Biochemist: The target is a nuclear transport factor 2 family protein from Pseudonocardiaceae: MTATPREVAHRLVEGISEQRWAELPDLYAEDTVVEQPFNPRPAVLRGRGDLAAHFAAAADRPLRVKAKNVVVHETTDPEVVVMEYDYDVDAQGRTGTVGNVLVLRVRDGRIVSSRDYHDHGAIAAIVAG

The starting nanobody, numbered sequentially along its chain, is: QVQLVESGGGLVQTGDSLRLSCAASGRTFSDYIMGWFRQAPGKERELVAAIGATSGLAYYADFAKGRFTISRDNAKNMLYLRMSSLKPEDTAVYYCAARRAEDSLGGMSGIDYWGQGTQVTVSS

A model of the two together, with the target as the first chain:
Amino acid sequence: MTATPREVAHRLVEGISEQRWAELPDLYAEDTVVEQPFNPRPAVLRGRGDLAAHFAAAADRPLRVKAKNVVVHETTDPEVVVMEYDYDVDAQGRTGTVGNVLVLRVRDGRIVSSRDYHDHGAIAAIVAG
Amino acid sequence: QVQLVESGGGLVQTGDSLRLSCAASGRTFSDYIMGWFRQAPGKERELVAAIGATSGLAYYADFAKGRFTISRDNAKNMLYLRMSSLKPEDTAVYYCAARRAEDSLGGMSGIDYWGQGTQVTVSS
């Protein structure tokens, strides 16, 4: 019973919203490649190990995010979906909403690649207060 | 700068337990996400376990769940991996790794520092 790309996309944002950080690396293939093209610093995570470190870092931050307005667009490639959503951000009482787009390739129920388009500057501004 | 030195590796038999240690020096240890990786001959380096800097949240690879325990002592700047029920397929060089926990831009980064590794050999 293999999760579809749509199901995997939903599990990802649900896990983030519920702060299930320790479970999230398992959504990724062992040899996954994740990029953040809008990150002002070079950002490529390779392999489940890098993802585990990434989500552990998220767990340590004094901020919470919840996904809202989630829309998953299927493409002509059955492995690829595009997911749009907003994050409601709460950084110790400083709040805001930022938009996100993820382009996910899912094979055998695991994310084999992802391009994560986040508004890094907006999130940083909310955190800084 | 962080320097990482692993110890505790060696030759053991199938079913044995072994505890690996990683001593960290340099900047504040509590600022770092820590992890253990391993690399068997002819294979790529793979994650064994990771542990958060302040949350204590631990992630384990499937092969490690139920057999391995990652822990850290921030007062002593030590990271540990207790391995039990060892199998020949656990034979590998085990590496300590550190990644800075804080990223004010919400960005992603890989591992910042690696240790030299310690050999674990599990005989049948």
């Amino acid at each position: 019973m293999t999760a579809t790309p749509r199901e995997v996309a939903h599990r990802l944002v649900e896990g983030i919203s519920e702060q299930r950080w320790a479970e999230l690396p398992d959504l990724y293939a062992e040899d996954t490649v994740v990029e953040q093209p809008f990150n002002p610093r070079p950002a490529v995570l390779r392999g489940r190990g890098d993802l585990a470190a990434h989500f552990a870092a998220a767990a340590d931050r004094p901020l919470r995010v919840k996904a809202k307005n989630v829309v998953v667009h299927e493409t002509t490639d059955p492995e690829v979906v595009v997911m749009e959503y907003d994050y409601d951000v709460d950084a110790q009482g400083r709040t805001g909403t930022v938009g996100n787009v993820l382009v996910l390739r899912v094979r055998d129920g695991r994310i084999v690649s992802s391009r994560d388009y986040h508004d890094h500057g907006a999130i940083a501004a909310i955190v800084a207060g | 700068q962080v320097q990482l030195v692993e110890s505790g590796g060696g030759l053991v038999q199938t079913g044995d337990s072994l505890r690996l240690s990683c001593a960290a020096s340099g900047r504040t240890f509590s600022d770092y996400i820590m992890g253990w990786f391993r690399q068997a001959p002819g294979k790529e380096r793979e994650l064994v376990a990771a542990i958060g800097a302040t949350s204590g949240l631990a992630y384990y690879a499937d092969f490690a769940k139920g057999r391995f325990t990652i822990s850290r002592d921030n007062a002593k700047n030590m990271l540990y991996l207790r391995m039990s029920s060892l199998k020949p397929e656990d034979t590998a060089v085990y590496y300590c790794a550190a990644r800075r926990a804080e990223d004010s831009l919400g960005g992603m980064s890989g591992i910042d520092y690696w240790g030299q590794g310690t050999q674990v050999t599990v005989s049948s």

Structural biologist: All structures and binding effects here are computed predictions, presumably reasonable guesses, and none is measured.

Biochemist: What's the verdict on I111Y?

Structural biologist: Favourable: predicted binding improves, and this mutant becomes the parent sequence. The starting nanobody has no reliable placement on the target, whereas the new CDR3 tyrosine rests against target A53. A broad ring probably covers that small helical side chain well.

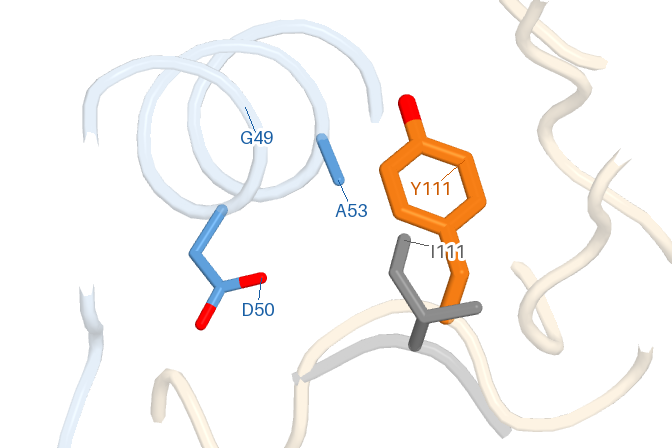
I111Y near target G49, D50 and A53, with the old side chain gray, the new one orange and target residues blue. In every panel, a dashed line is a polar contact in that particular model; the description keeps to bonds found in a majority of the models.

Biochemist: True or false: L57V makes the nanobody a weaker predicted binder.

Structural biologist: False; its predicted binding barely shifts, so the parent sequence stays. Either side chain at this CDR2 position meets target W21, A22 and A59, suggesting that both suit this nonpolar patch. Binder S55 gains contact with target A59, while binder L105 loses target L63.

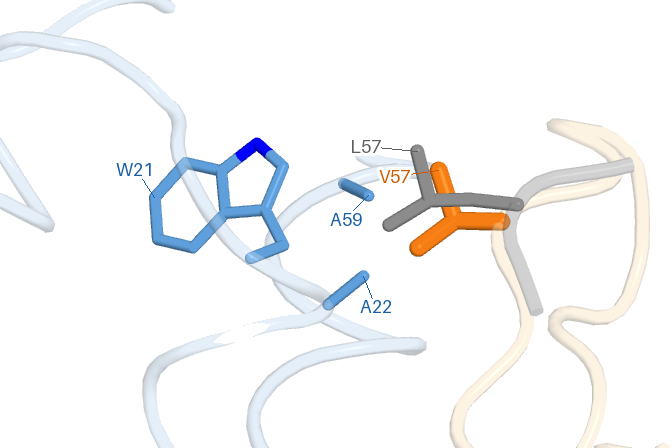
L57V beside target W21, A22 and A59.

Biochemist: Is the G110D mutant expected to hold the target more tightly?

Structural biologist: Seemingly not; its modelled grip loosens, and its placement becomes uncertain. This CDR3 glycine grazes target D50, so aspartate may bring both crowding and charge repulsion.

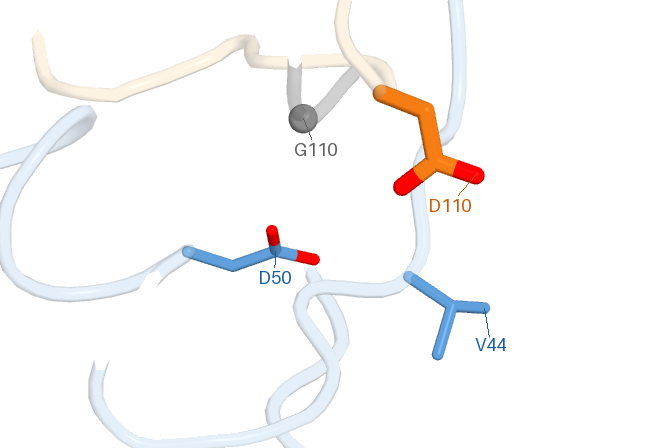
G110D with target V44 and D50.

Biochemist: What's the verdict on A101K?

Structural biologist: Favourable, with stronger predicted binding, so it joins the parent sequence. In CDR3, alanine brushes target A57 and D60, and lysine only A57. Binder L57 also loses target A59, and binder L105 loses target L63. These contacts don't explain the gain.

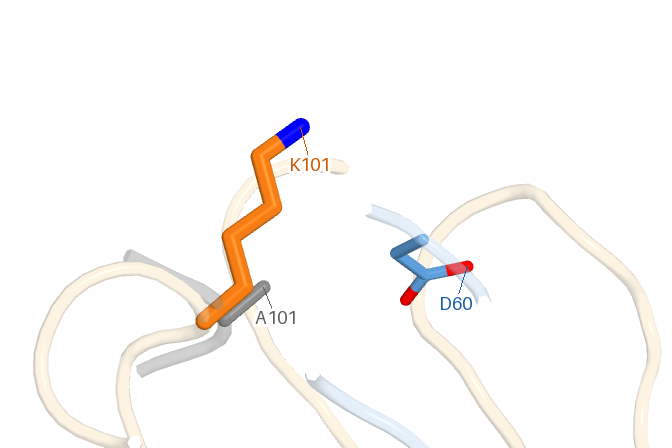
A101K with target D60.

Biochemist: True or false: A53H weakens the nanobody's predicted binding.

Structural biologist: True, it comes out weaker in the model. Histidine keeps this CDR2 position's backbone hydrogen bond to target D60 and adds its own bonding and packing there. However, binder T54 and S55 lose their hydrogen bonds to D60, so the larger residue apparently disrupts more than it supplies.

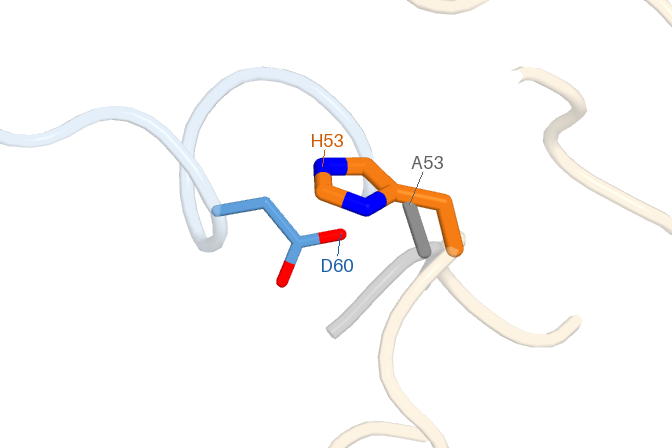
Binder mutation A53H beside target D60.

Biochemist: Does G52Y+L57V hold on more tightly in the prediction?

Structural biologist: Seemingly not; its predicted grip loosens greatly, leaving no dependable binding arrangement. In the parent sequence's CDR2, G52 lightly touches target A56 and D60, and L57 meets target W21 and A22. Since L57V alone is neutral on an earlier parent sequence, I suspect the tyrosine's bulk.

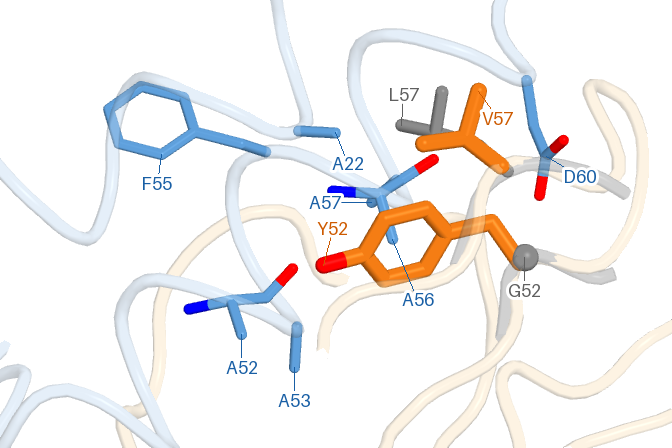
G52Y+L57V laid onto the parent sequence's pose, near target A22, A56 and D60.

Biochemist: What's the verdict on Y59W?

Structural biologist: Unfavourable, with weaker predicted binding and uncertain docking. In CDR2, Y59 lies against target P25 and A52 and hydrogen-bonds to target D26. Tryptophan is larger and lacks the hydroxyl, so it probably cannot reproduce that combination.

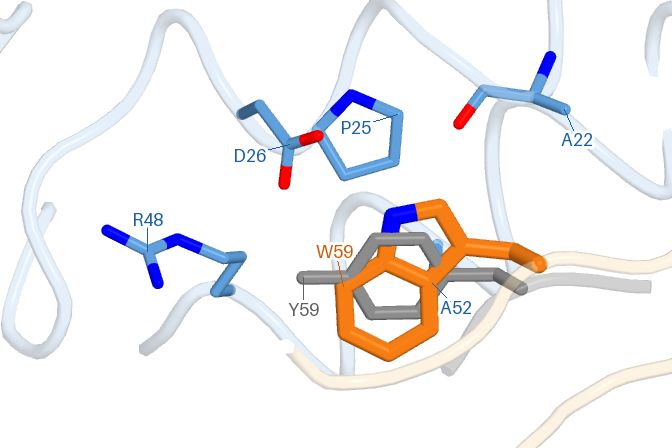
Y59W among target P25, D26, R48 and A52.

Biochemist: True or false: S104Y makes a weaker binder in the model.

Structural biologist: True, predicted binding weakens, and no clear placement emerges. This CDR3 serine sits against target A57, where an aromatic ring may be too large to fit.

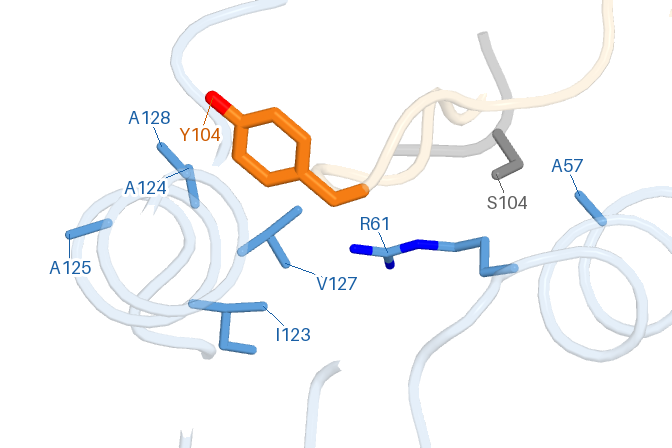
S104Y laid onto the parent sequence's pose, near target A57, R61 and A124.

Biochemist: Is A53N+Y59R predicted to grip more tightly?

Structural biologist: Seemingly not; its computed grip is far looser, with no trustworthy pose. In the parent sequence, binder A53 bonds to target D60 through its backbone, and binder Y59 engages target P25, D26 and A52. Both CDR2 attachments may suffer, but I can't apportion the loss.

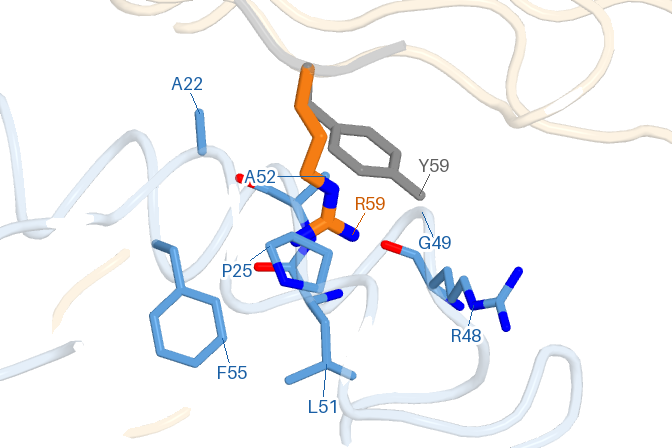
Y59R laid onto the parent sequence's pose, near target P25, R48 and A52.

Biochemist: What's the verdict on A50G?

Structural biologist: Very unfavourable: predicted binding falls sharply, and the docking becomes unreliable. This CDR2 alanine only skims target A52, which hardly explains so large a loss. Glycine's flexibility might unsettle the loop's base.

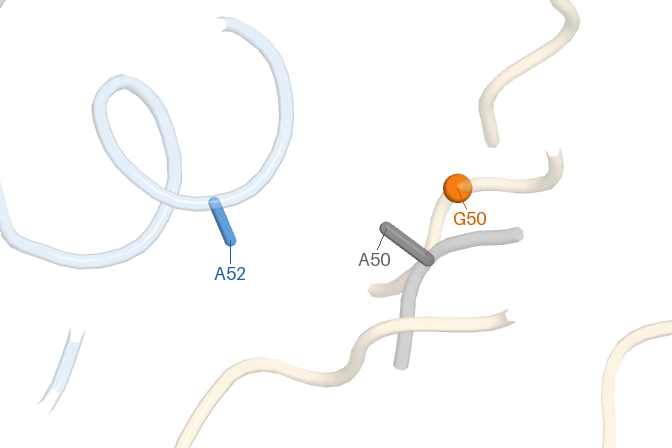
A50G beside target A52.

Biochemist: True or false: G52Y alone weakens predicted binding.

Structural biologist: True, it is predicted to be far weaker, again without a convincing pose, so the tyrosine is enough to do the damage. Having no side chain probably lets binder G52 approach the helix at target A56 and D60.

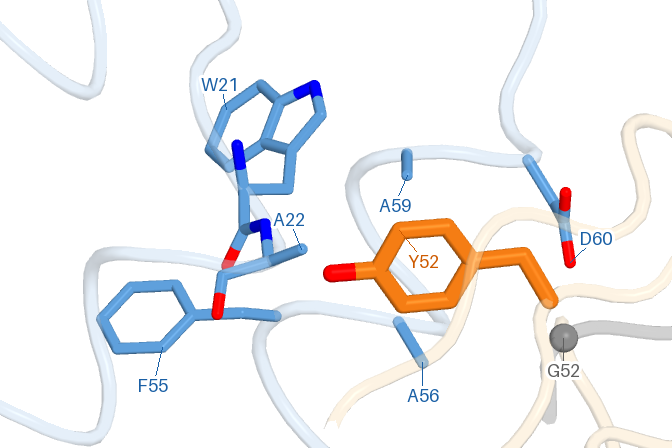
G52Y with target F55, A56, A59 and D60.

Biochemist: Does I33V+L57V have a tighter modelled hold?

Structural biologist: Seemingly yes, far tighter in the prediction, and both mutations enter the parent sequence. In CDR1, V33 keeps isoleucine's contacts with target A53, A56 and A57. Binder V57 retains target W21 and A22 and adds A59. Elsewhere, binder S55 reaches target A59, binder Y59 meets target R48, and binder L105 gains a backbone hydrogen bond to target H120. Smaller side chains may let the surfaces settle closer. The earlier neutral L57V points toward I33V, though the pair may act together.

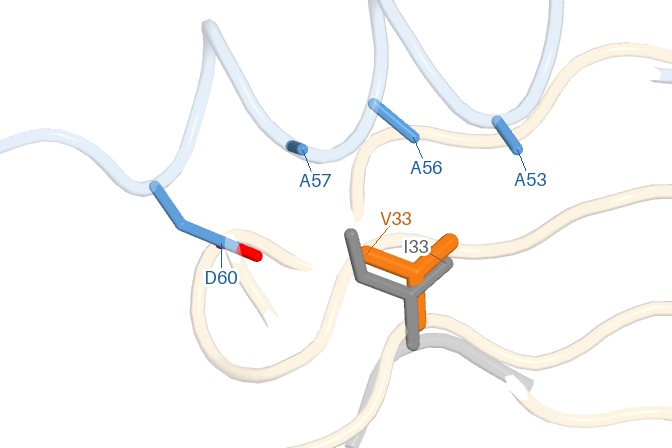
I33V facing target A53, A56, A57 and D60.

Biochemist: What's the verdict on Y111W?

Structural biologist: Favourable: computed binding improves, and the mutation is carried forward. Tryptophan keeps the contact with target A53, adds packing against target G49 and hydrogen-bonds to that glycine's backbone. Its wider ring and NH donor seem to outweigh losing the contacts of binder Y59 with target R48 and binder L105 with target H120.

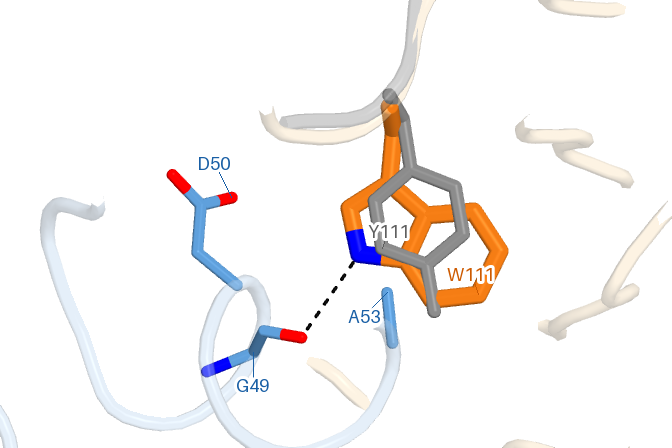
Y111W beside target G49, D50 and A53.

Biochemist: True or false: R99V+S104A gives a weaker predicted binder.

Structural biologist: False, it is predicted to bind more strongly and becomes the parent sequence. In CDR3, V99 touches target A53 more lightly than arginine does. Binder S104 has no consistent contact by now, whereas A104 nestles against target A53 and makes a backbone hydrogen bond to target H54.

The loop appears to shift. Binder E102 gains a backbone bond to target R41, and binder L105 meets target A57 and A58, while binder G106 releases target N39 and binder M108 leaves target Q36 and A43. Neither mutation can be credited alone.

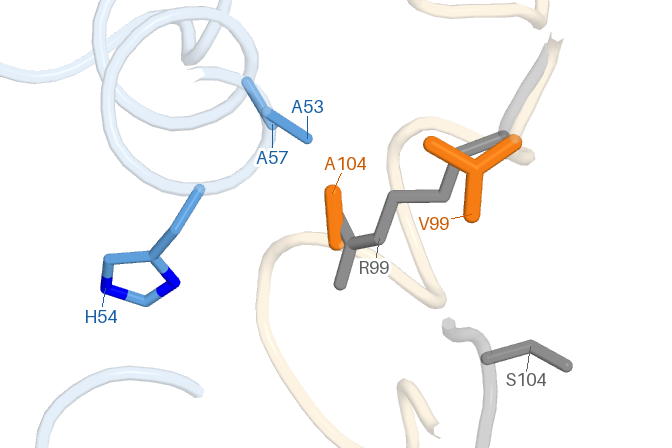
R99V+S104A near target A53, H54 and A57, with the old binder laid onto the new pose.

Biochemist: Is V57I+G110E expected to hold on more tightly?

Structural biologist: Seemingly not; its predicted grip slackens. Isoleucine keeps valine's partners, while glutamate finds no stable contact. Binder E102, G106 and G107 lose their backbone bonds to target R41, although binder G106 and S109 gain bonds to target N39 and V44, respectively. Repulsion from target D50 would fit with G110D, but the glutamate's effect isn't isolated.

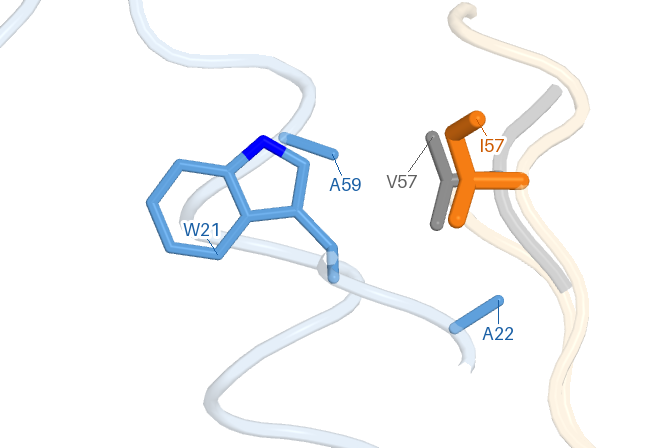
V57I beside target W21, A22 and A59.

Biochemist: What's the verdict on Y59K+L105Y?

Structural biologist: Very unfavourable, with much weaker predicted binding in a different pose. Binder residue 59 leaves target P25, D26 and A52 for the target loop at P37, N39, P40 and P42. Binder residue 105 trades target A57, A58 and R61 for a surface including L45 and H54, plus a hydrogen bond to D116. These new contacts apparently cannot replace the original ones, and either mutation could be responsible.

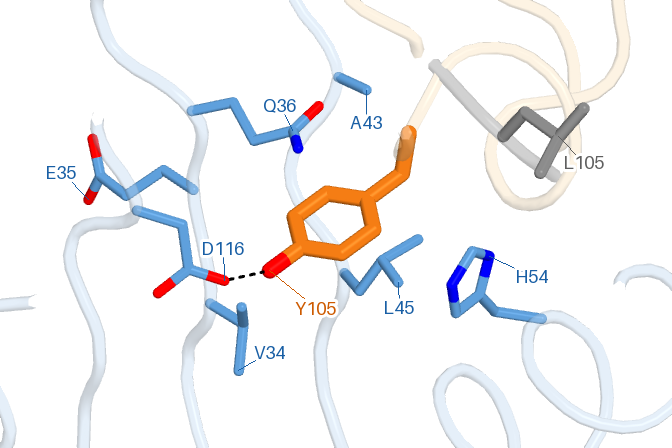
L105Y among target V34, Q36, L45, H54 and D116.

Biochemist: True or false: L105S+W111L weakens modelled binding.

Structural biologist: True, modelled binding becomes far weaker. Serine gives up leucine's packing against target A57, A58 and R61. Binder L111 still touches target A53 but lacks tryptophan's bond to target G49. Binder E102 and A104 also lose contacts, while binder F37 and A50 gain some. Shrinking both side chains plausibly loosens CDR3, though their shares are unknown.

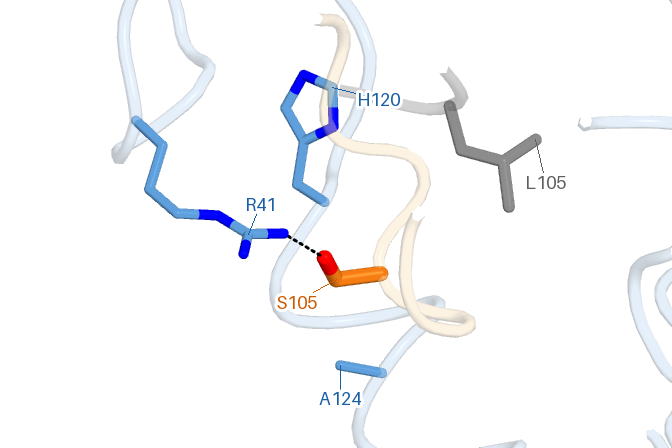
L105S with target R41, H120 and A124, the old binder laid onto the new pose.

Biochemist: Which mutant ranks highest overall?

Structural biologist: Relative to the start, it is I33V+L57V+R99V+A101K+S104A+I111W, with far better predicted binding and a confidently modelled interface: QVQLVESGGGLVQTGDSLRLSCAASGRTFSDYVMGWFRQAPGKERELVAAIGATSGVAYYADFAKGRFTISRDNAKNMLYLRMSSLKPEDTAVYYCAAVRKEDALGGMSGWDYWGQGTQVTVSS

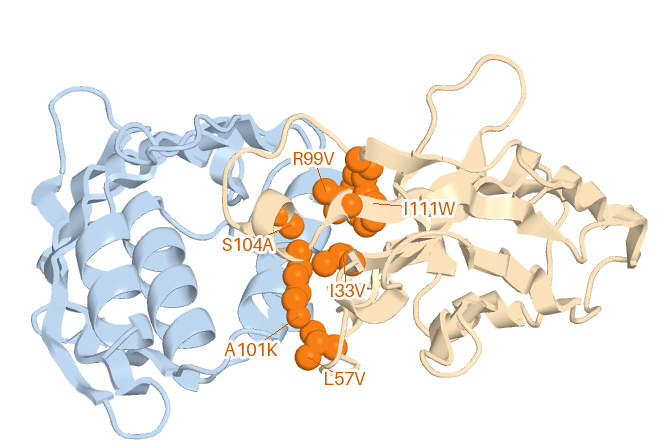
The whole complex, with the target pale blue, the binder pale orange and side chains that differ from the start as orange spheres.

Biochemist: What does this target want from a binder?

Structural biologist: The predictions favour compact nonpolar side chains against its alanine-rich helix: binder V33, V57 and A104, with L105 covering target A57, A58 and R61. At binder position 111, they favour a large aromatic that can donate a hydrogen bond to target G49.

Polar attachments surround that packing. The backbone of binder residues 53 to 55 holds target D60. Binder Y59 hydrogen-bonds to target D26, which also forms a salt bridge with framework K65. The CDR3 backbone and binder D103 engage target R41.

The predictions also favour keeping binder A50, G52, A53, Y59 and G110. They argue against bulk at binder positions 52, 53 and 104, acidic residues at 110, and shrinking 105 and 111 together.